A surface rich in amides, carboxylates and exposed backbone is already well served by water, and a binder must compensate for each polar group that it covers. That was the problem posed by this site on a colicin D immunity protein domain-containing protein from Pasteurellaceae, where helices bearing both polar and nonpolar side chains lay beside glycine-containing loops. All structures and binding outcomes described here were computed predictions, not experimental measurements.

The target sequence, possibly one domain of the protein, was: MTELLKLAIDFHNKKISVNEFQELYLDKWNGGTKGATQDEQNKEISIYYATECYNPNGIYLHNGEIDEVQLRKEIAEHLRELKLVD

The starting antibody Fv was: VH: EVQLVQSGAEVKKPGASVKVSCKASGYTFTDYMIYWVRQAPGQGLEWIGEIYINTDLTNFNEKFKSRATLTVDTSTSTAYLELSSLRSEDTAVYYCARNNRRFYWGQGTLVTVSS VL: DIQMTQSPSSLSASVGDRVTITCKASQNVRRLLAWFQQKPGKAPKGLIRSATTLLSGVPSRFSGSGSGTDFTLTISSLQPEDFATYYCQQRSIESLTFGQGTKVEIK

Heavy- and light-chain residues carry the prefixes H: and L: and are numbered sequentially along each chain; target residues have no prefix. Each design was made from, and compared with, the best so far, called the reference.

## Design 1: L:Ser50

Mutating L:Ser50 to Tyr made the modelled interface deteriorate sharply. In CDR-L2, the serine had rested against Glu52 and hydrogen-bonded to it, whereas the variant had no reliable binding pose. Tyrosine also offers a hydroxyl, but at the far end of a ring, which probably could not fit so close to the target helix.

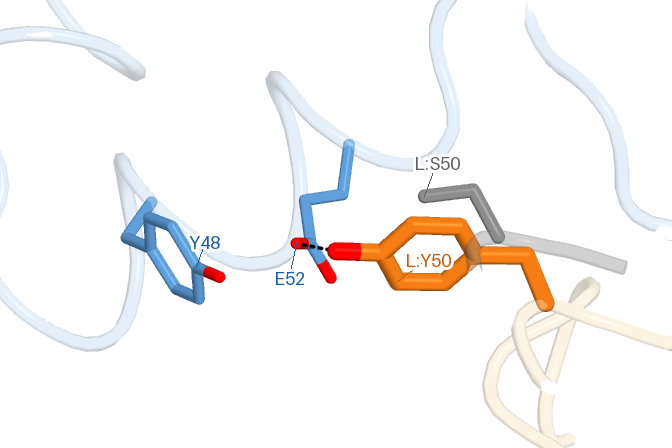
L:Ser50 to Tyr near Tyr48 and Glu52, with the old side chain gray, the new one orange and target residues blue. In every panel, a dashed line is a polar contact in that particular model; the text goes by what most predictions agree on, which may be fewer bonds.

## Design 2: H:Leu57

With H:Leu57 to Ile, the modelled interface was essentially unchanged. Both isomers lay against Gln38 and Gln41 from CDR-H2, and neither side chain could hydrogen-bond to these amides. Elsewhere, H:Ile53 gained a backbone bond to Gly31, while H:Tyr32 and H:Met33 lost contact with Asn30. The starting design remained the reference.

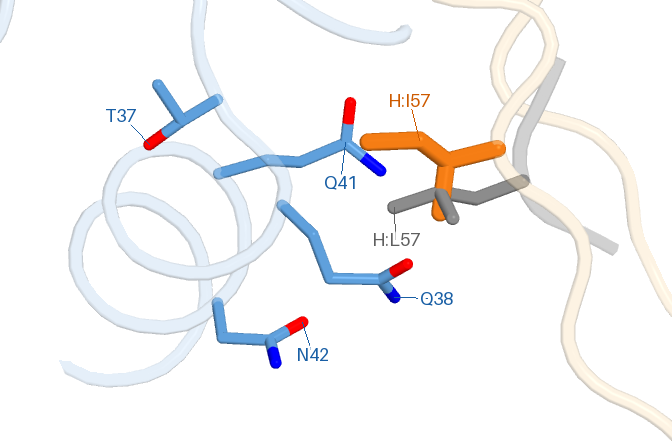
H:Leu57 to Ile beside Gln38, Gln41 and Asn42.

## Design 3: H:Tyr32, H:Asn54 and H:Arg101

Three mutations, H:Tyr32 to Ser, H:Asn54 to Trp and H:Arg101 to Met, together improved the modelled interface and gave a new reference.

In CDR-H2, the asparagine had bonded to the Gly32 backbone and touched Thr33 and Lys34. Tryptophan instead lay along Lys34, Gly35 and Ala36, hydrogen-bonding to the Ala36 backbone. An indole can cover a flat stretch of loop while still donating a hydrogen bond. The serine in CDR-H1 kept the contact with Asn30, and the methionine in CDR-H3 touched Asp27 as well as Leu26.

Nearby, H:Thr30 and H:Asp31 engaged Lys34 and H:Arg98 bonded to Asn30, although H:Leu57 drew away from its glutamines. This design alone could not apportion the credit.

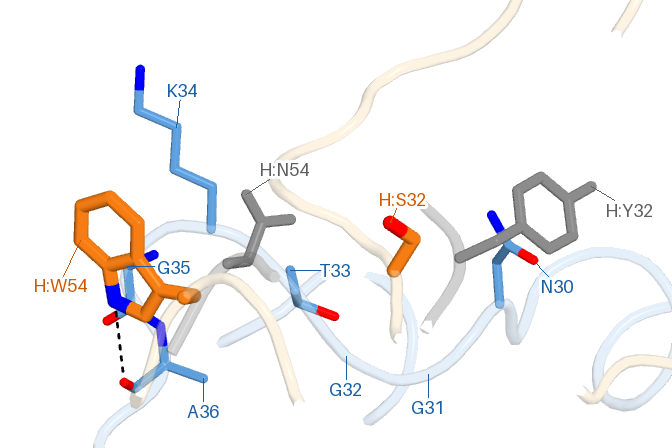
H:Asn54 to Trp and H:Tyr32 to Ser along the target loop from Asn30 to Ala36.

## Design 4: H:Asp31 and H:Tyr52

Combining H:Asp31 to Gly with H:Tyr52 to Gly caused a large deterioration in the modelled interface, leaving no dependable pose. The aspartate had bonded to the Lys34 backbone, and the tyrosine had packed against Gly31, Gln41 and Ile45. Glycine removed both side chains and presumably loosened both CDRs, but either mutation might have been responsible.

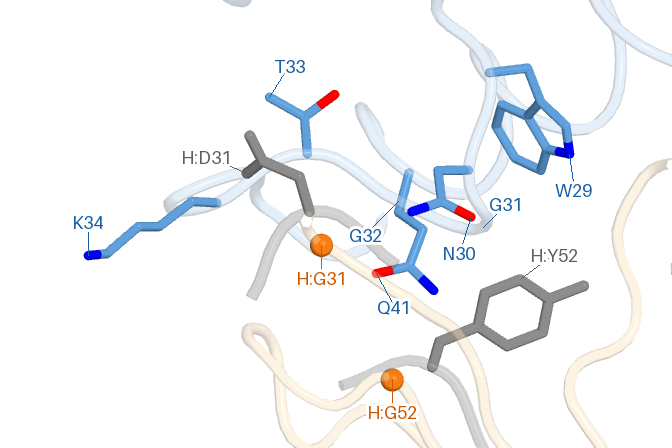
H:Asp31 to Gly and H:Tyr52 to Gly near Gly31, Lys34 and Gln41.

## Design 5: H:Thr55

The modelled interface deteriorated when H:Thr55 was changed to Ile. This CDR-H2 threonine had both touched and hydrogen-bonded to Gln41. Isoleucine contacted Gln38 and Gln41 without that bond, and H:Tyr52 lost its own contact with Gln41. Both residues are β-branched, so the likely cost was covering an amide while removing its hydroxyl partner.

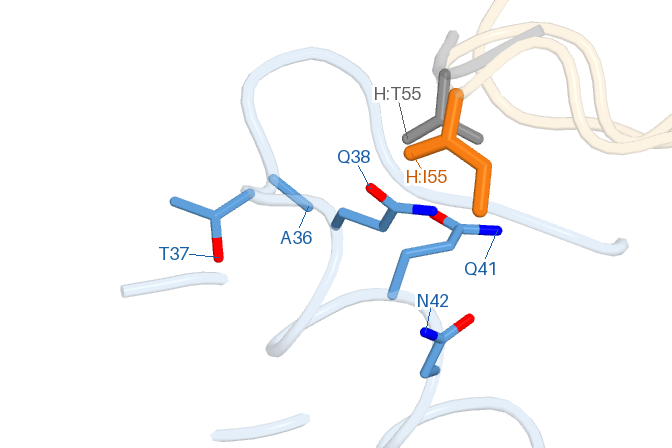
H:Thr55 to Ile beside Gln38 and Gln41.

## Design 6: H:Tyr52

On its own, H:Tyr52 to Thr led to a severe deterioration of the modelled interface. No convincing pose was found. The ring had spanned from Gly31 in the loop to Gln41 and Ile45 in the helix, a distance that threonine was probably too short to bridge. Losing the ring could therefore have been enough to explain design 4 as well.

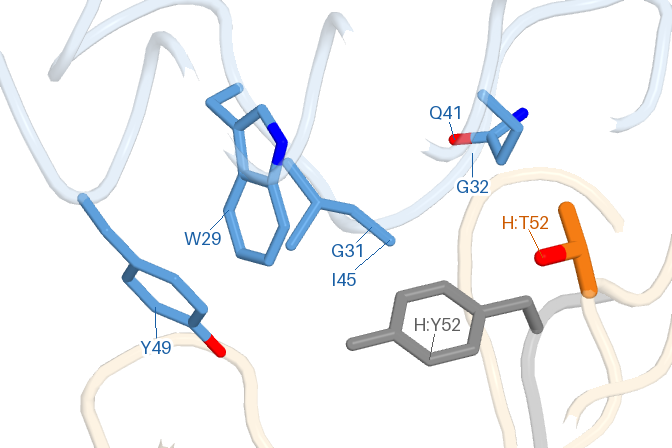
H:Tyr52 to Thr near Gly31, Gln41 and Ile45.

## Design 7: H:Trp54 and H:Leu57

When H:Trp54 to Asn was paired with H:Leu57 to Phe, the modelled interface deteriorated greatly. Asparagine bonded to the Thr33 backbone but gave up the packing along Lys34 to Ala36. CDR-H1 also lost contacts with Asn30 and Lys34. Phenylalanine reached Gln38, which leucine had only grazed, and L:Arg49 gained a salt bridge to Glu52. These gains evidently fell short, though the effects of the two mutations could not be separated.

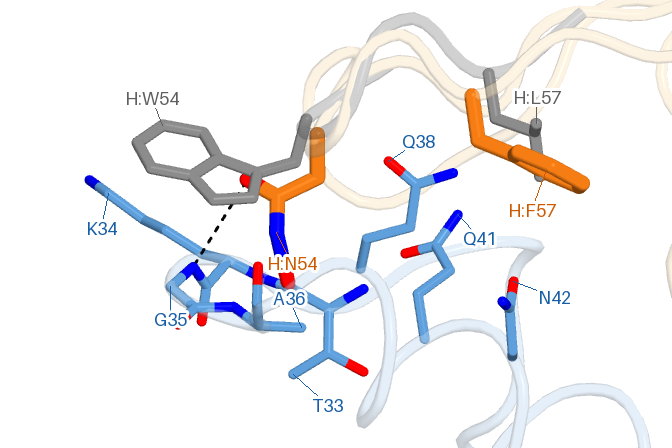
H:Trp54 to Asn and H:Leu57 to Phe near Thr33 to Ala36, Gln38 and Gln41.

## Design 8: H:Leu57

Changing H:Leu57 to Thr improved the modelled interface, and this design became the reference. Leucine had merely brushed Gln38, Gln41 and Asn42, whereas threonine hydrogen-bonded to Gln41. L:Arg31 also gained a bond to the Glu52 backbone. Since the similarly branched isoleucine had made no difference in design 2, the hydroxyl was the probable advantage in this cluster of amides.

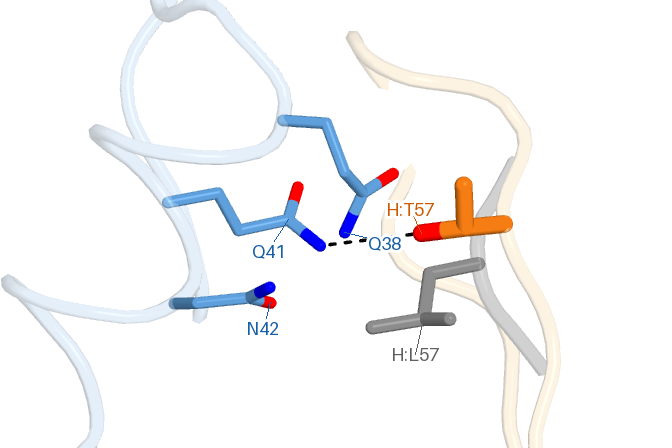
H:Leu57 to Thr facing Gln38, Gln41 and Asn42.

## Design 9: L:Ile93

L:Ile93 to Val left the modelled interface about as it was. At this CDR-L3 position, isoleucine had packed against Tyr49; valine did the same and also touched Ile45. One carbon fewer apparently mattered little while the side chain stayed branched and nonpolar. The reference kept isoleucine.

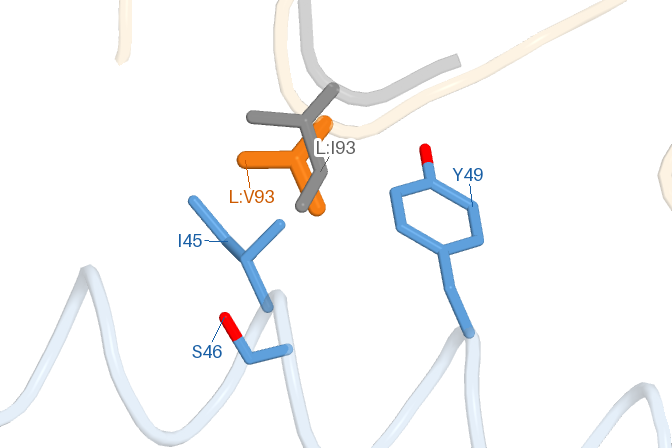
L:Ile93 to Val next to Ile45 and Tyr49.

## Design 10: L:Ile93

With L:Ile93 to Ser, the modelled interface deteriorated. Serine still touched Tyr49, but it offered little nonpolar surface and gained no hydrogen bond to the target. Taken with the valine result, this suggested that the aromatic ring was better matched by hydrocarbon than by a small polar group.

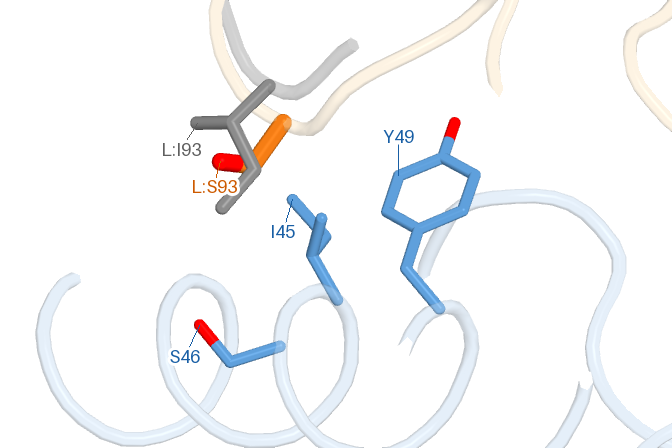
L:Ile93 to Ser next to Ile45 and Tyr49.

## Design 11: H:Thr55 and L:Arg49

Introducing H:Thr55 to Leu together with L:Arg49 to Phe made the modelled interface deteriorate. Leucine lay against Gln38 and Gln41 but lacked the threonine's bond to Gln41. The framework arginine had scarcely reached Leu26, while phenylalanine packed against Tyr48 and Glu52. H:Thr57 gained a bond to Gln38, and L:Arg31 lost its bond to the Glu52 backbone. The result echoed design 5, but the phenylalanine's own effect remained unknown.

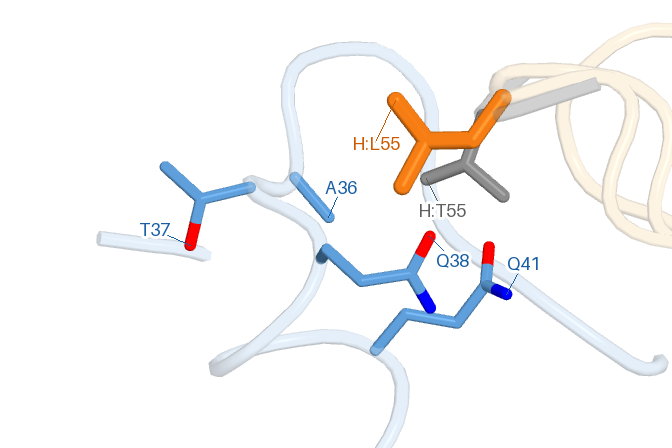
H:Thr55 to Leu beside Gln38 and Gln41.

## Design 12: H:Thr55

H:Thr55 to Ile, now in a reference containing H:Thr57, again brought a deterioration in the modelled interface. Isoleucine touched both glutamines as before, but Gln41 lost its hydrogen bonds to positions H:55 and H:57 and its contact with H:Tyr52. H:Thr57 bonded to Gln38 instead, and L:Arg31 shifted from the Glu52 backbone toward Tyr54 and Asn55. The neighbouring threonine thus seemed unable to stand in for the missing hydroxyl.

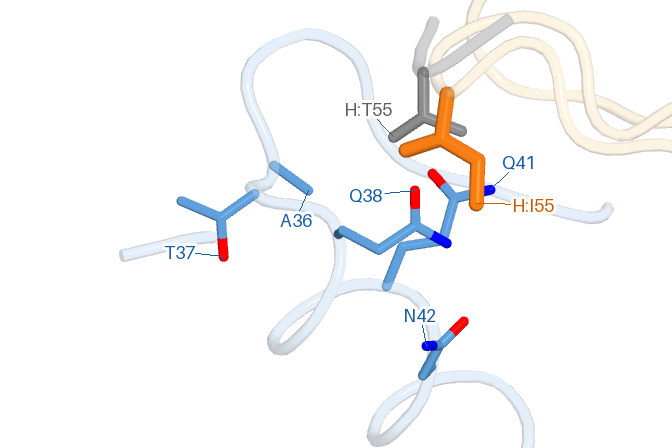
H:Thr55 to Ile near Gln38, Gln41 and Asn42.

## Design 13: H:Asp31, L:Leu32 and L:Ser50

After H:Asp31 to Gly, L:Leu32 to Trp and L:Ser50 to Gly, the modelled interface deteriorated drastically, and no pose could be trusted. The glycines removed side chains that had bonded to the Lys34 backbone and to Glu52. In CDR-L1, leucine had fitted against Tyr49, Glu52 and Cys53, where tryptophan may have been too bulky. Any of the three could have contributed.

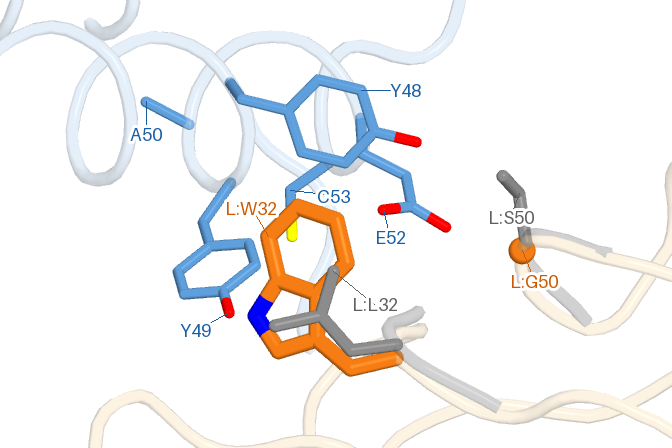
L:Leu32 to Trp and L:Ser50 to Gly, laid onto the earlier design's pose, near Tyr49, Glu52 and Cys53.

## Design 14: H:Asn100 and L:Leu32

The modelled interface improved with H:Asn100 to Ser and L:Leu32 to Pro, and both passed into the new reference. The CDR-H3 asparagine had bonded to Asn30, whereas serine only skimmed Trp29 and Asn30. Proline retained leucine's contacts with Tyr49, Glu52 and Cys53. Beside it, L:Arg30 gained contact with Tyr49, and L:Arg31 packed against Glu52 and bonded to the Tyr54 backbone.

However, L:Arg30 lost its salt bridge to Glu74, and L:Arg91 lost its hold on Tyr49. Proline may have stiffened CDR-L1 in a useful shape, but the contacts did not clearly explain the gain, and neither mutation was tested alone.

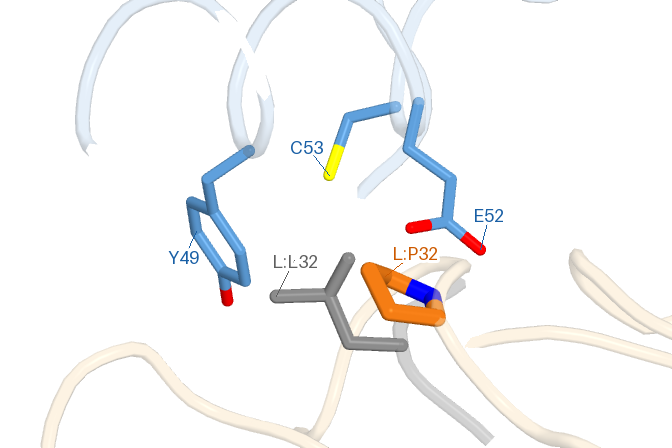
L:Leu32 to Pro against Tyr49, Glu52 and Cys53.

## Design 15: H:Trp54

Reverting H:Trp54 to Asn, this time alone, produced a steep deterioration in the modelled interface. Asparagine bonded to the backbones of Thr33 and Ala36, but the indole's packing from Thr33 to Ala36 disappeared. H:Asp31 replaced H:Thr30 in packing against Lys34, and H:Thr57 switched from Gln41 to Gln38. Because hydrogen bonding to the loop survived, the tryptophan's value probably lay in its broad surface, consistent with designs 3 and 7.

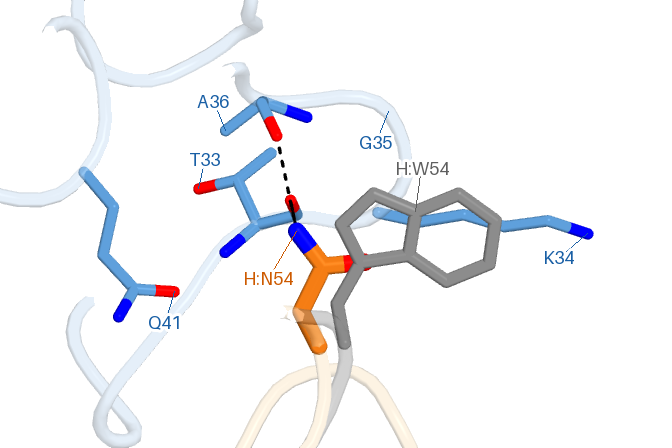
H:Trp54 to Asn along Thr33, Lys34, Gly35 and Ala36.

## Design 16: H:Ser32

H:Ser32 to Ala caused the modelled interface to deteriorate. Both residues touched Asn30, and the only contact lost was between H:Thr30 and Lys34. The hydroxyl may have helped to position CDR-H1, although the contacts offered no direct explanation.

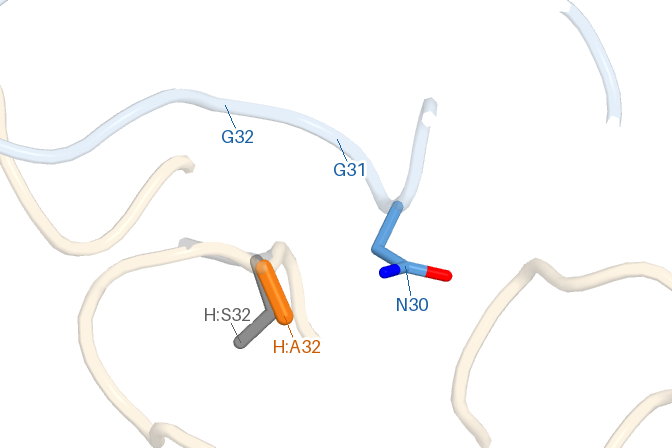
H:Ser32 to Ala near Asn30, Gly31 and Gly32.

## Design 17: H:Arg98

With H:Arg98 to Leu, the modelled interface improved, and the mutation was kept. In the reference, this arginine at the base of CDR-H3 packed against Asn30 but no longer hydrogen-bonded to it. Leucine preserved the packing without a charge. H:Asn99 gained contact with Gly31, and H:Met101 left Asp27 for Tyr48 and Glu52. The shorter, neutral side chain plausibly let CDR-H3 settle more closely against the target.

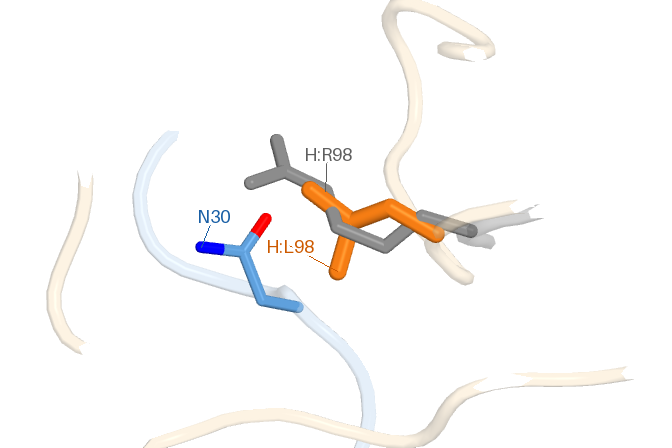
H:Arg98 to Leu beside Asn30.

## The resulting antibody

Design 17 was the best overall, with a confidently modelled interface that was greatly improved over the start. It carried H:Tyr32 to Ser, H:Asn54 to Trp, H:Leu57 to Thr, H:Arg98 to Leu, H:Asn100 to Ser, H:Arg101 to Met and L:Leu32 to Pro.

Its sequences were: VH: EVQLVQSGAEVKKPGASVKVSCKASGYTFTDSMIYWVRQAPGQGLEWIGEIYIWTDTTNFNEKFKSRATLTVDTSTSTAYLELSSLRSEDTAVYYCALNSMRFYWGQGTLVTVSS VL: DIQMTQSPSSLSASVGDRVTITCKASQNVRRPLAWFQQKPGKAPKGLIRSATTLLSGVPSRFSGSGSGTDFTLTISSLQPEDFATYYCQQRSIESLTFGQGTKVEIK

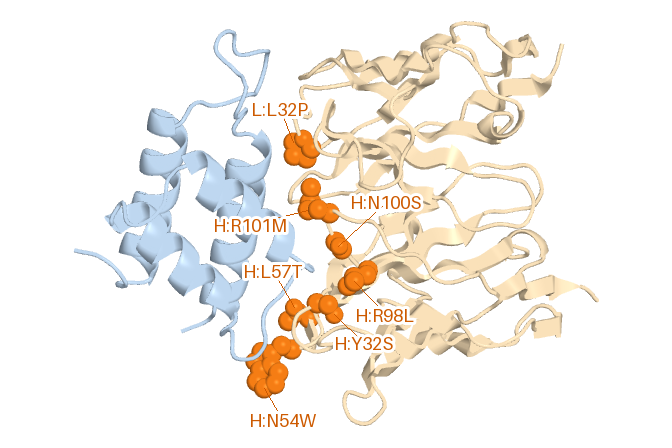
The whole final complex, with the target pale blue, the binder pale orange and side chains that differ from the start shown as orange spheres.

Along the target loop from Asn30 to Ala36, the predictions favored broad aromatic cover: H:Trp54 lying on the loop and H:Tyr52 bridging to the adjacent helix, accompanied by backbone bonds from CDR-H1. Beside Asn30, they preferred serine to alanine at H:32 and leucine to arginine at H:98. Gln41 was best served by small hydroxyl side chains at H:55 and H:57.

On the light-chain side, the predictions favored a branched nonpolar residue at L:93 against Tyr49 and the small hydroxyl of L:Ser50 against Glu52. The best design also had a compact proline at L:32, with L:Arg30 and L:Arg31 extending toward Gly64 and Glu65, though their individual contributions were untested. The changes to avoid, by these predictions, were shrinking the aromatics at H:52 or H:54, replacing the H:55 hydroxyl with hydrocarbon, making L:93 small and polar, and placing a bulky ring at L:50.